The covered surface of Gsl3197, a protein from Gloeobacter, comprised a helix with exposed leucines, an open strand edge beside it, and neighbouring strands bearing charged side chains. A 93-residue minibinder paired a short strand with that edge and laid its first and third helices across the rest.

Target sequence: MQIETLVRGVFFDKATGQALISGTWVVQNKHTIQERRYVFVTDDERQFPAGLVEESAGFRTQIQLVALNLARDCDCSELWFRPI

Starting binder: DEFDIEVNRDDVPEILENVVDQIQRIVIRFLKRSDDEEERKVRRILLRRLRYIARIIKDVAGFSDDDRDDVIDLLFDLVNELIRLIDKVVESQ

Here is the predicted structure of the unmutated complex.
Amino acid sequence: MQIETLVRGVFFDKATGQALISGTWVVQNKHTIQERRYVFVTDDERQFPAGLVEESAGFRTQIQLVALNLARDCDCSELWFRPI
Amino acid sequence: DEFDIEVNRDDVPEILENVVDQIQRIVIRFLKRSDDEEERKVRRILLRRLRYIARIIKDVAGFSDDDRDDVIDLLFDLVNELIRLIDKVVESQ
């Protein structure tokens, strides 16, 4: 299994500007280059997998899925992901 | 910037629909590649469930506010579980 770092950043509550969680998006190449798994790994090493996608599928949707799960946990209506 | 992304809870149905579409494409790819009858049977069941979930997502806009939140929570749990299961199937290859 090969792990590739994409981007480090922070999820913020947009209304308050409060930083909620920081971490790093990585790609886990478990199979062919056409199938990738995007994972957000928090600084305390929790993993929020976004799921497998074909290489042509947008990474944006995967970030949105993780953001929605975080919003649900934090009871936030609107989140940002901002790279550092 | 491609990584600077905002997410609003009002976007949940659209985002879930996009995720289900991506999952469907991956499941169809695995169905096409398998010669094993049992694996094809499992993939057909997964595709049926994914189509059902996609239909519910499209219908959710017409639900009452009380029903809509409960259905969205259930759809979230189902989509996350499907992602976990598909990862296991792909890893077994």

All structures and binding outcomes here were predicted by computation, not measured. Each candidate was made from the best design so far, the incumbent, and compared with it. Residues are the binder's unless assigned to the target.

## Candidate 1

With R29Y and F76M, predicted interaction with the target was favoured, and both were kept. In helix 1, Tyr29 gave up arginine's salt bridge to target Glu54. In helix 3, Met76 still lay against target Leu68 and Arg72 but left Asn69. Flexible methionine may have fitted that helical surface better than a rigid ring, although neither substitution was tested alone.

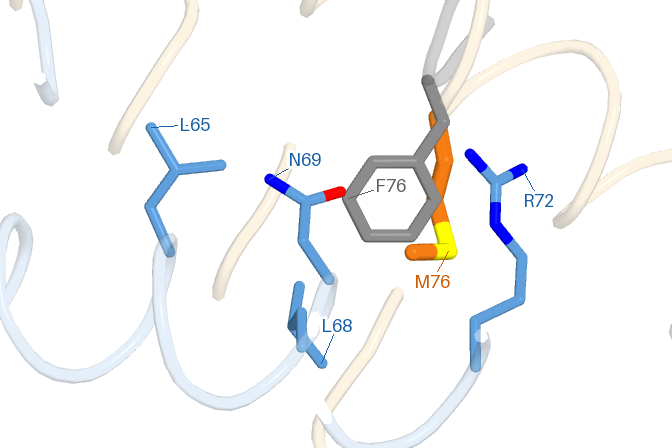
F76M is shown with the old side chain gray, the new one orange, and target Leu68, Asn69 and Arg72 blue. Only one of the repeated predictions is pictured each time, with dashes for its possible hydrogen bonds; some don't hold up in repeat predictions, and the text doesn't count them.

## Candidate 2

F3H, V12L and F30I greatly weakened predicted binding, leaving no reliable placement. Phe3 had rested in a hydrophobic patch of target Val7, Phe59 and Pro83, while Val12 met target Leu68 and Phe30 met target Glu35. Polar histidine plausibly suited the patch poorly, though a larger Leu12 could also have caused crowding.

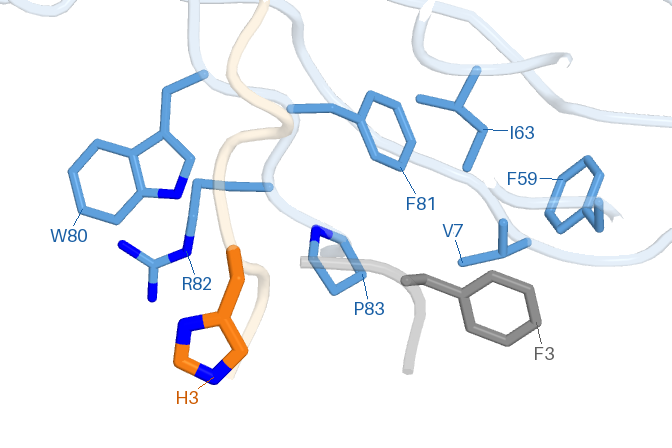
F3H is overlaid on the incumbent's pose near target Val7, Phe59 and Pro83.

## Candidate 3

Computed affinity for F3W, D4E, I15T and N80S fell far below the incumbent's, and no dependable complex emerged. Besides Phe3, the substitutions altered Asp4, paired with target Arg82; Ile15, against target Gln64 and Leu68; and Asn80, hydrogen-bonded to target Asn69. Any of these could have mattered.

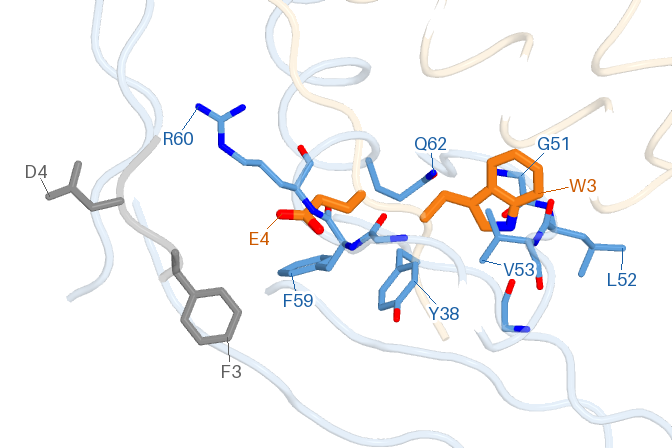
F3W and D4E are overlaid on the incumbent's pose, with target Tyr38, Leu52 and Phe59 drawn.

## Candidate 4

The E6S and K41D substitutions were about neutral for predicted affinity and were not kept. Ser6, on the strand, replaced a salt bridge to target Lys14 with a hydrogen bond and removed a negative charge near target Glu78, effects that may have cancelled. Position 41, in helix 2, made no lasting contact in either form.

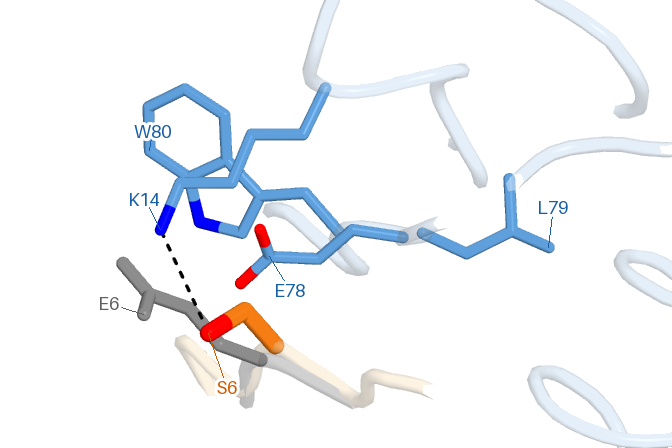
E6S is shown beside target Lys14, Glu78 and Trp80.

## Candidate 5

Under I5Q, N18Y, R25A and I83G, modelled interaction was strongly disfavoured, and the binding mode became uncertain. Ile5 had lain against target Arg60 and Ile63 while its backbone bonded to target Phe81; the other three had only grazed the surface. Glutamine may have spoiled that nonpolar packing, or Gly83 may have loosened helix 3.

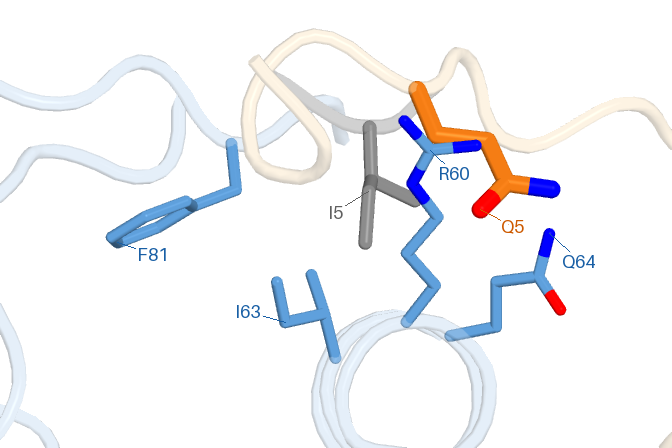
I5Q is shown among target Arg60, Ile63 and Phe81.

## Candidate 6

D4E, E6S and F30V left predicted binding essentially unchanged, and the incumbent stood. Glu4 kept the salt bridge to target Arg82, exchanging a hydrogen bond to target Trp80 for contact with target Pro83. Ser6 hydrogen-bonded to target Lys14 and Glu78, and Val30 still met target Glu35. D4E alone therefore seemed an unlikely cause of candidate 3's decline.

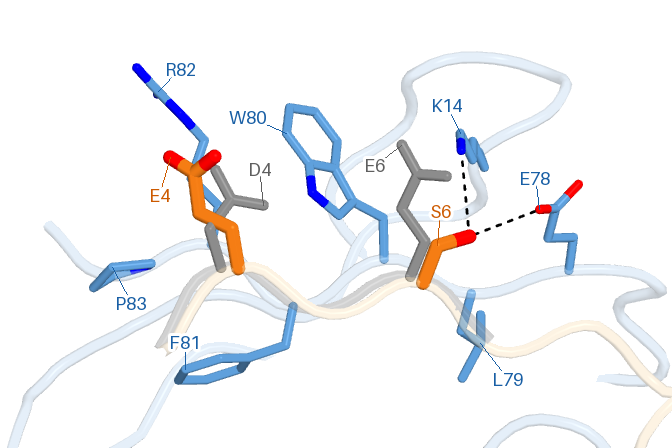
E6S and D4E are shown with target Lys14, Glu78 and Arg82.

## Candidate 7

For I15L, F30K, D87Q and V90L, predicted affinity declined steeply. Leu15 and Leu90 kept their predecessors' partners, Lys30 left target Glu35, and Gln87 settled against target Leu52. Elsewhere some packing was gained, but Val19 lost target Leu65, and hydrogen bonds from Asp4 and Gln22 disappeared. These shifts did not clearly explain so large a loss.

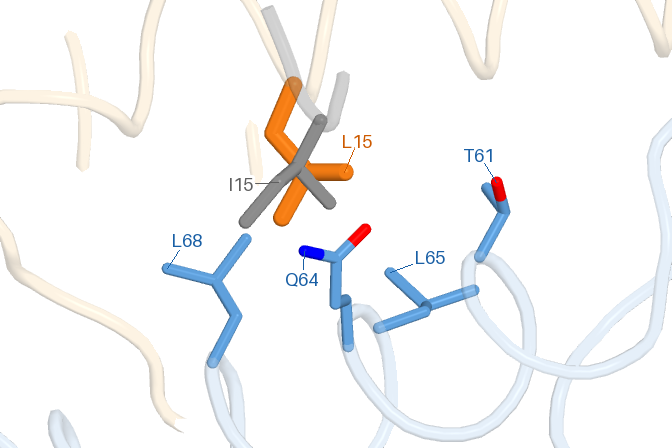
I15L is shown against target Gln64, Leu65 and Leu68.

## Candidate 8

The F3Y, E6K, R9Q and V90Q substitutions sharply reduced expected affinity and gave no trustworthy pose. Tyr3 and Gln90 added polarity where their predecessors had covered the hydrophobic patch and target Leu52, respectively. Lys6 put a positive charge where glutamate had paired with target Lys14. Each was a plausible liability.

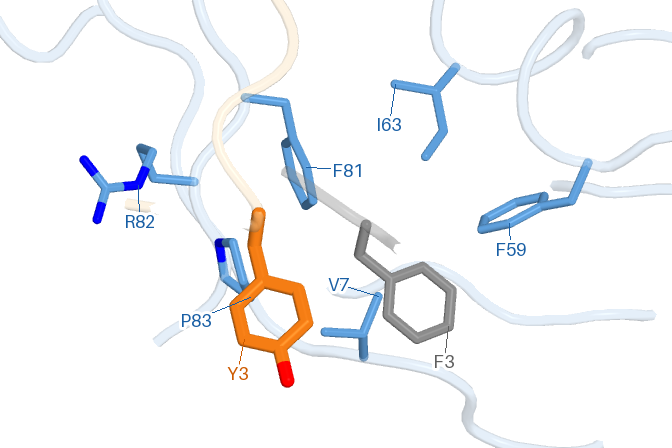
F3Y is overlaid on the incumbent's pose near target Val7, Phe59 and Pro83.

## Candidate 9

With D1S, N8S and Y29R, predicted interaction was favoured, and this candidate became the incumbent. Restored Arg29 regained its salt bridge to target Glu54 and hydrogen-bonded to target Gln34, which tyrosine had merely brushed. Both serines touched the target only lightly. Charge pairing was the likeliest benefit, hinting that candidate 1 had advanced despite R29Y.

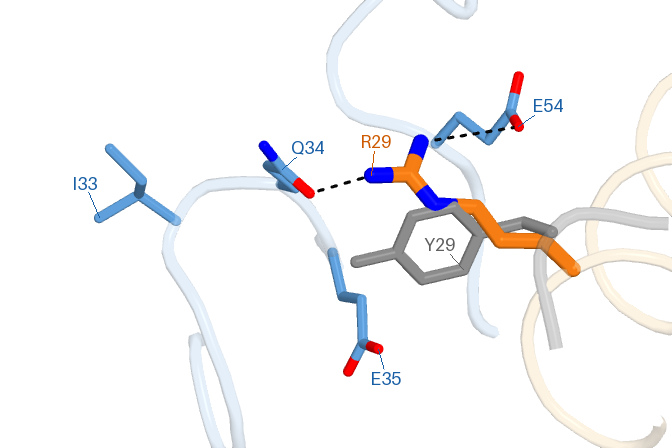
Y29R is shown with target Gln34, Glu35 and Glu54.

## Candidate 10

M76L, D77N and E91S, all in helix 3, weakened predicted binding. Leu76 preserved methionine's contacts and added target Asn69. However, Asn77 offered target Arg72 a hydrogen bond in place of a salt bridge, and Ser91 lost the bridge to target Arg37. Removing acids opposite these arginines probably outweighed the added contacts.

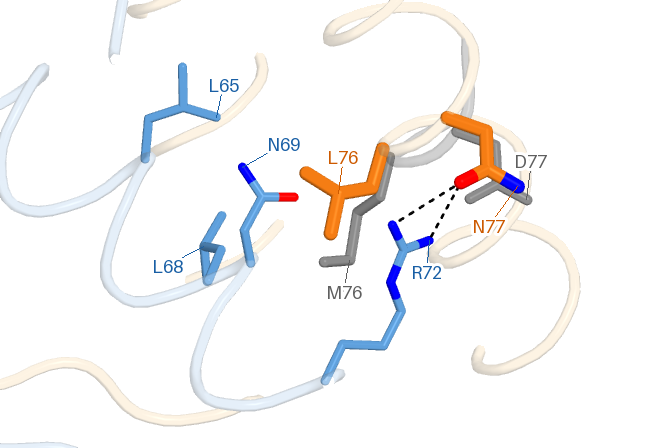
M76L and D77N are shown with target Leu68, Asn69 and Arg72.

## Candidate 11

Computed affinity for F3I, V12S and F30Y dropped far below the incumbent's, without a credible docking. Isoleucine removed the aromatic ring from the hydrophobic patch, and serine withdrew nonpolar cover from target Leu68. Either seemed costlier than adding a hydroxyl to Phe30 beside target Glu35.

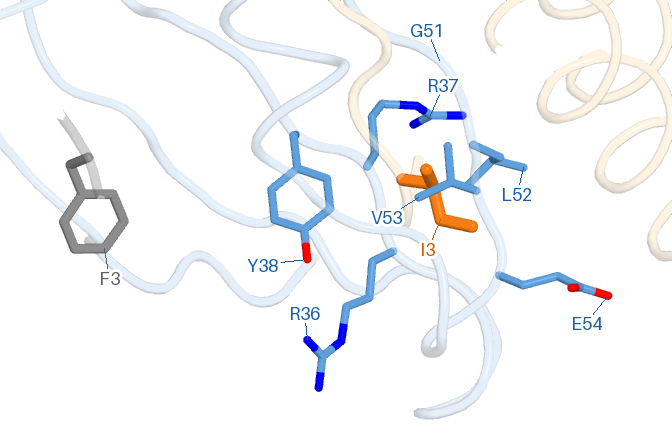
F3I is overlaid on the incumbent's pose, with target Arg37, Tyr38 and Leu52 drawn.

## Candidate 12

The I26Q and R44E substitutions reduced predicted affinity. In helix 1, Gln26 retained target Leu52 and Val53 but lost Glu54, and an amide presumably suited those nonpolar partners less than isoleucine had. Position 44, in helix 2, held no steady contact, although its charge reversal could have acted indirectly.

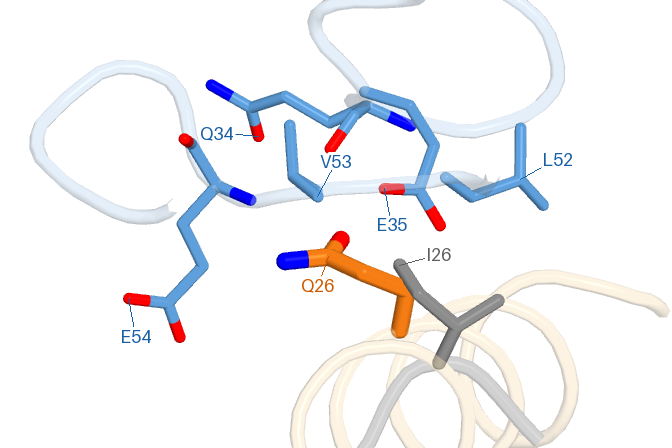
I26Q is shown against target Leu52, Val53 and Glu54.

## Candidate 13

Under I5V, R9L, F30V and V42G, modelled interaction was favoured, and all four were carried forward. Val5 preserved isoleucine's packing and backbone bond, and Leu9 kept arginine's backbone bond to target Ser77. Val30 withdrew from target Glu35, while position 42 stayed off the interface. Elsewhere, Ile83 settled onto target Ala50 and Gly51, and Asp73 paired with target Arg72. Helix 3 may have seated better, but no single substitution could be credited.

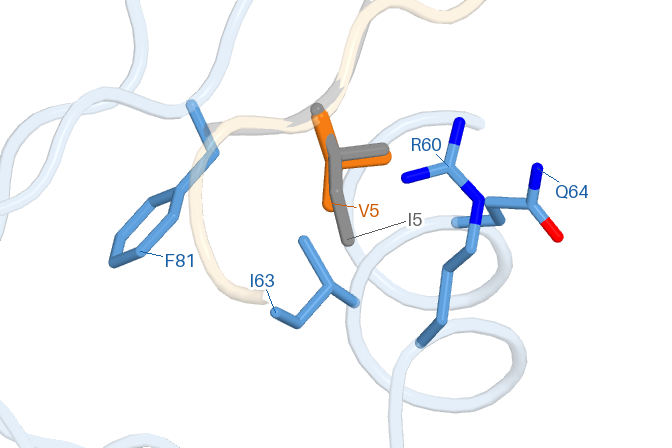
I5V is shown among target Arg60, Ile63 and Phe81.

## Candidate 14

I15T and R44E weakened predicted binding. Thr15 still met target Gln64 and Leu68, and Glu44 had no regular partner, so the contacts alone gave no explanation. Smaller, polar threonine may have covered the leucine less well, but R44E, shared with candidate 12, remained a possible cause.

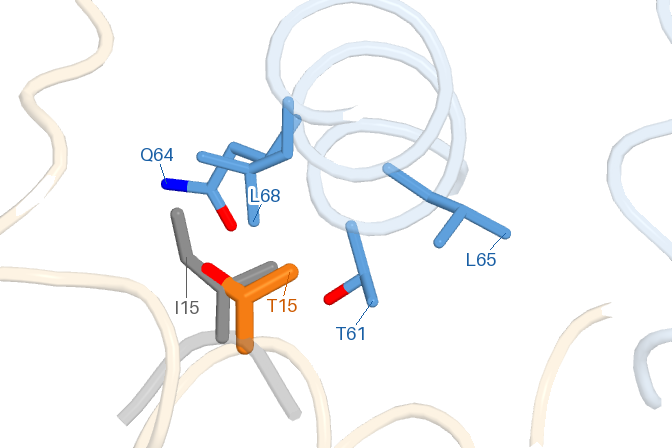
I15T is shown against target Gln64 and Leu68.

## Candidate 15

For V5E, I15H, L16M and E91G, predicted affinity declined severely, and the binder could not be placed with confidence. Leu16 and Glu91 had been marginal contacts. Suspicion thus fell on the charge introduced where Val5 had met target Ile63, and on the polar ring where Ile15 had covered target Leu68.

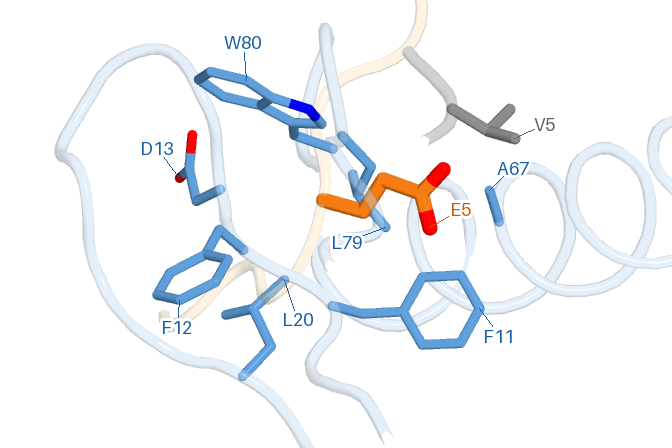
V5E is overlaid on the incumbent's pose, with target Ala67, Leu79 and Trp80 drawn.

## Candidate 16

The F3L, D4P, L9F and N80I substitutions greatly reduced expected affinity and left the pose unresolved. Leu3 lacked the ring that had occupied the hydrophobic patch, Pro4 the charge for target Arg82, and Ile80 the amide for target Asn69. Phe9 added bulk near target Ser77. Their effects could not be separated.

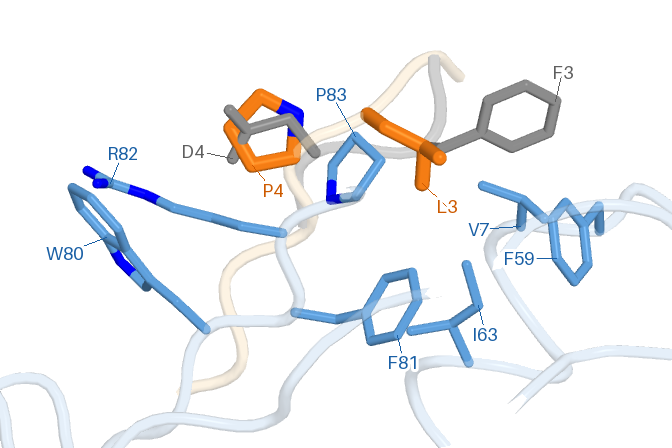
F3L and D4P are overlaid on the incumbent's pose near target Phe59, Arg82 and Pro83.

## Candidate 17

With L9R, L16F, V19A and R29E, predicted interaction was strongly disfavoured. Arg9 kept the backbone bond to target Ser77, Phe16 reached target Leu65 and Leu68, and the smaller Ala19 still met target Leu65. Glu29, however, forfeited salt bridges to target Glu35 and Glu54. Placing an acid opposite acids was the most evident likely cost.

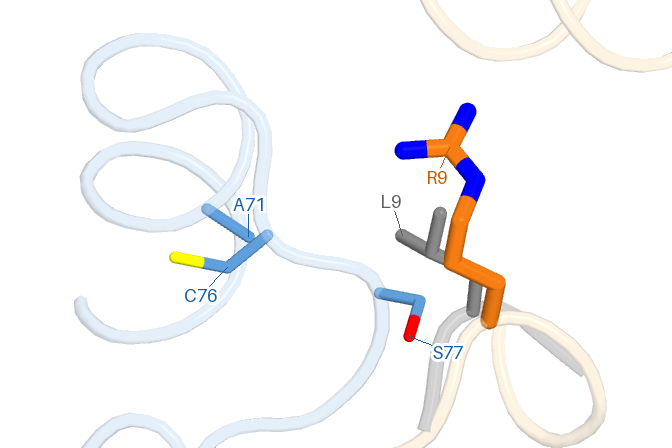
L9R is shown near target Ala71, Cys76 and Ser77.

## What the surface favoured

Candidate 13 was the best design overall, with predicted binding far better than the starting binder's. It carried D1S, I5V, N8S, R9L, F30V, V42G and F76M.

Final binder: SEFDVEVSLDDVPEILENVVDQIQRIVIRVLKRSDDEEERKGRRILLRRLRYIARIIKDVAGFSDDDRDDVIDLLMDLVNELIRLIDKVVESQ

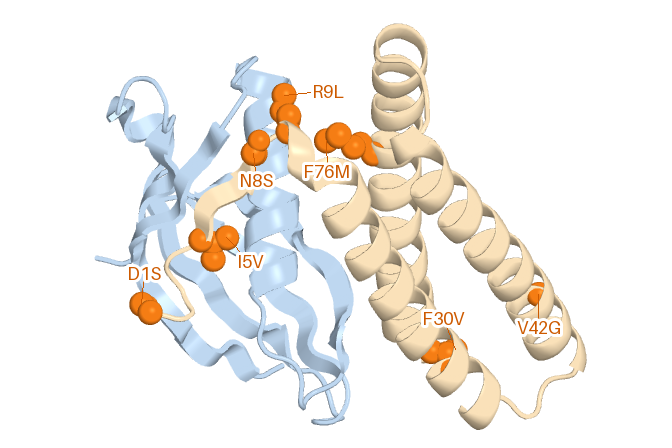
The final complex is shown with the target pale blue, the binder pale orange, and side chains changed from the start as orange spheres.

The predictions favoured a binder whose backbone at positions 5, 7 and 9 paired with target Phe81, Leu79 and Ser77, preceded by phenylalanine at position 3 in the hydrophobic patch and an acid at 4 for target Arg82. Aliphatic side chains suited position 5 against target Ile63, positions 7, 12, 15 and 19 over the target helix, and 26 and 90 on target Leu52, with methionine at 76 beside target Leu68.

Around this core, the preferred design set Arg29 and Arg33 against the target's acidic patch, Asp73 and Asp77 against target Arg72, Asp87 against target Arg37, and Asn80 against target Asn69. Position 6 tolerated serine, and position 30 valine. The predictions argued against replacing Phe3, making the core polar, reversing the charge at 29, or neutralising the acids of helix 3, although each of these lessons rested on substitutions made in combination.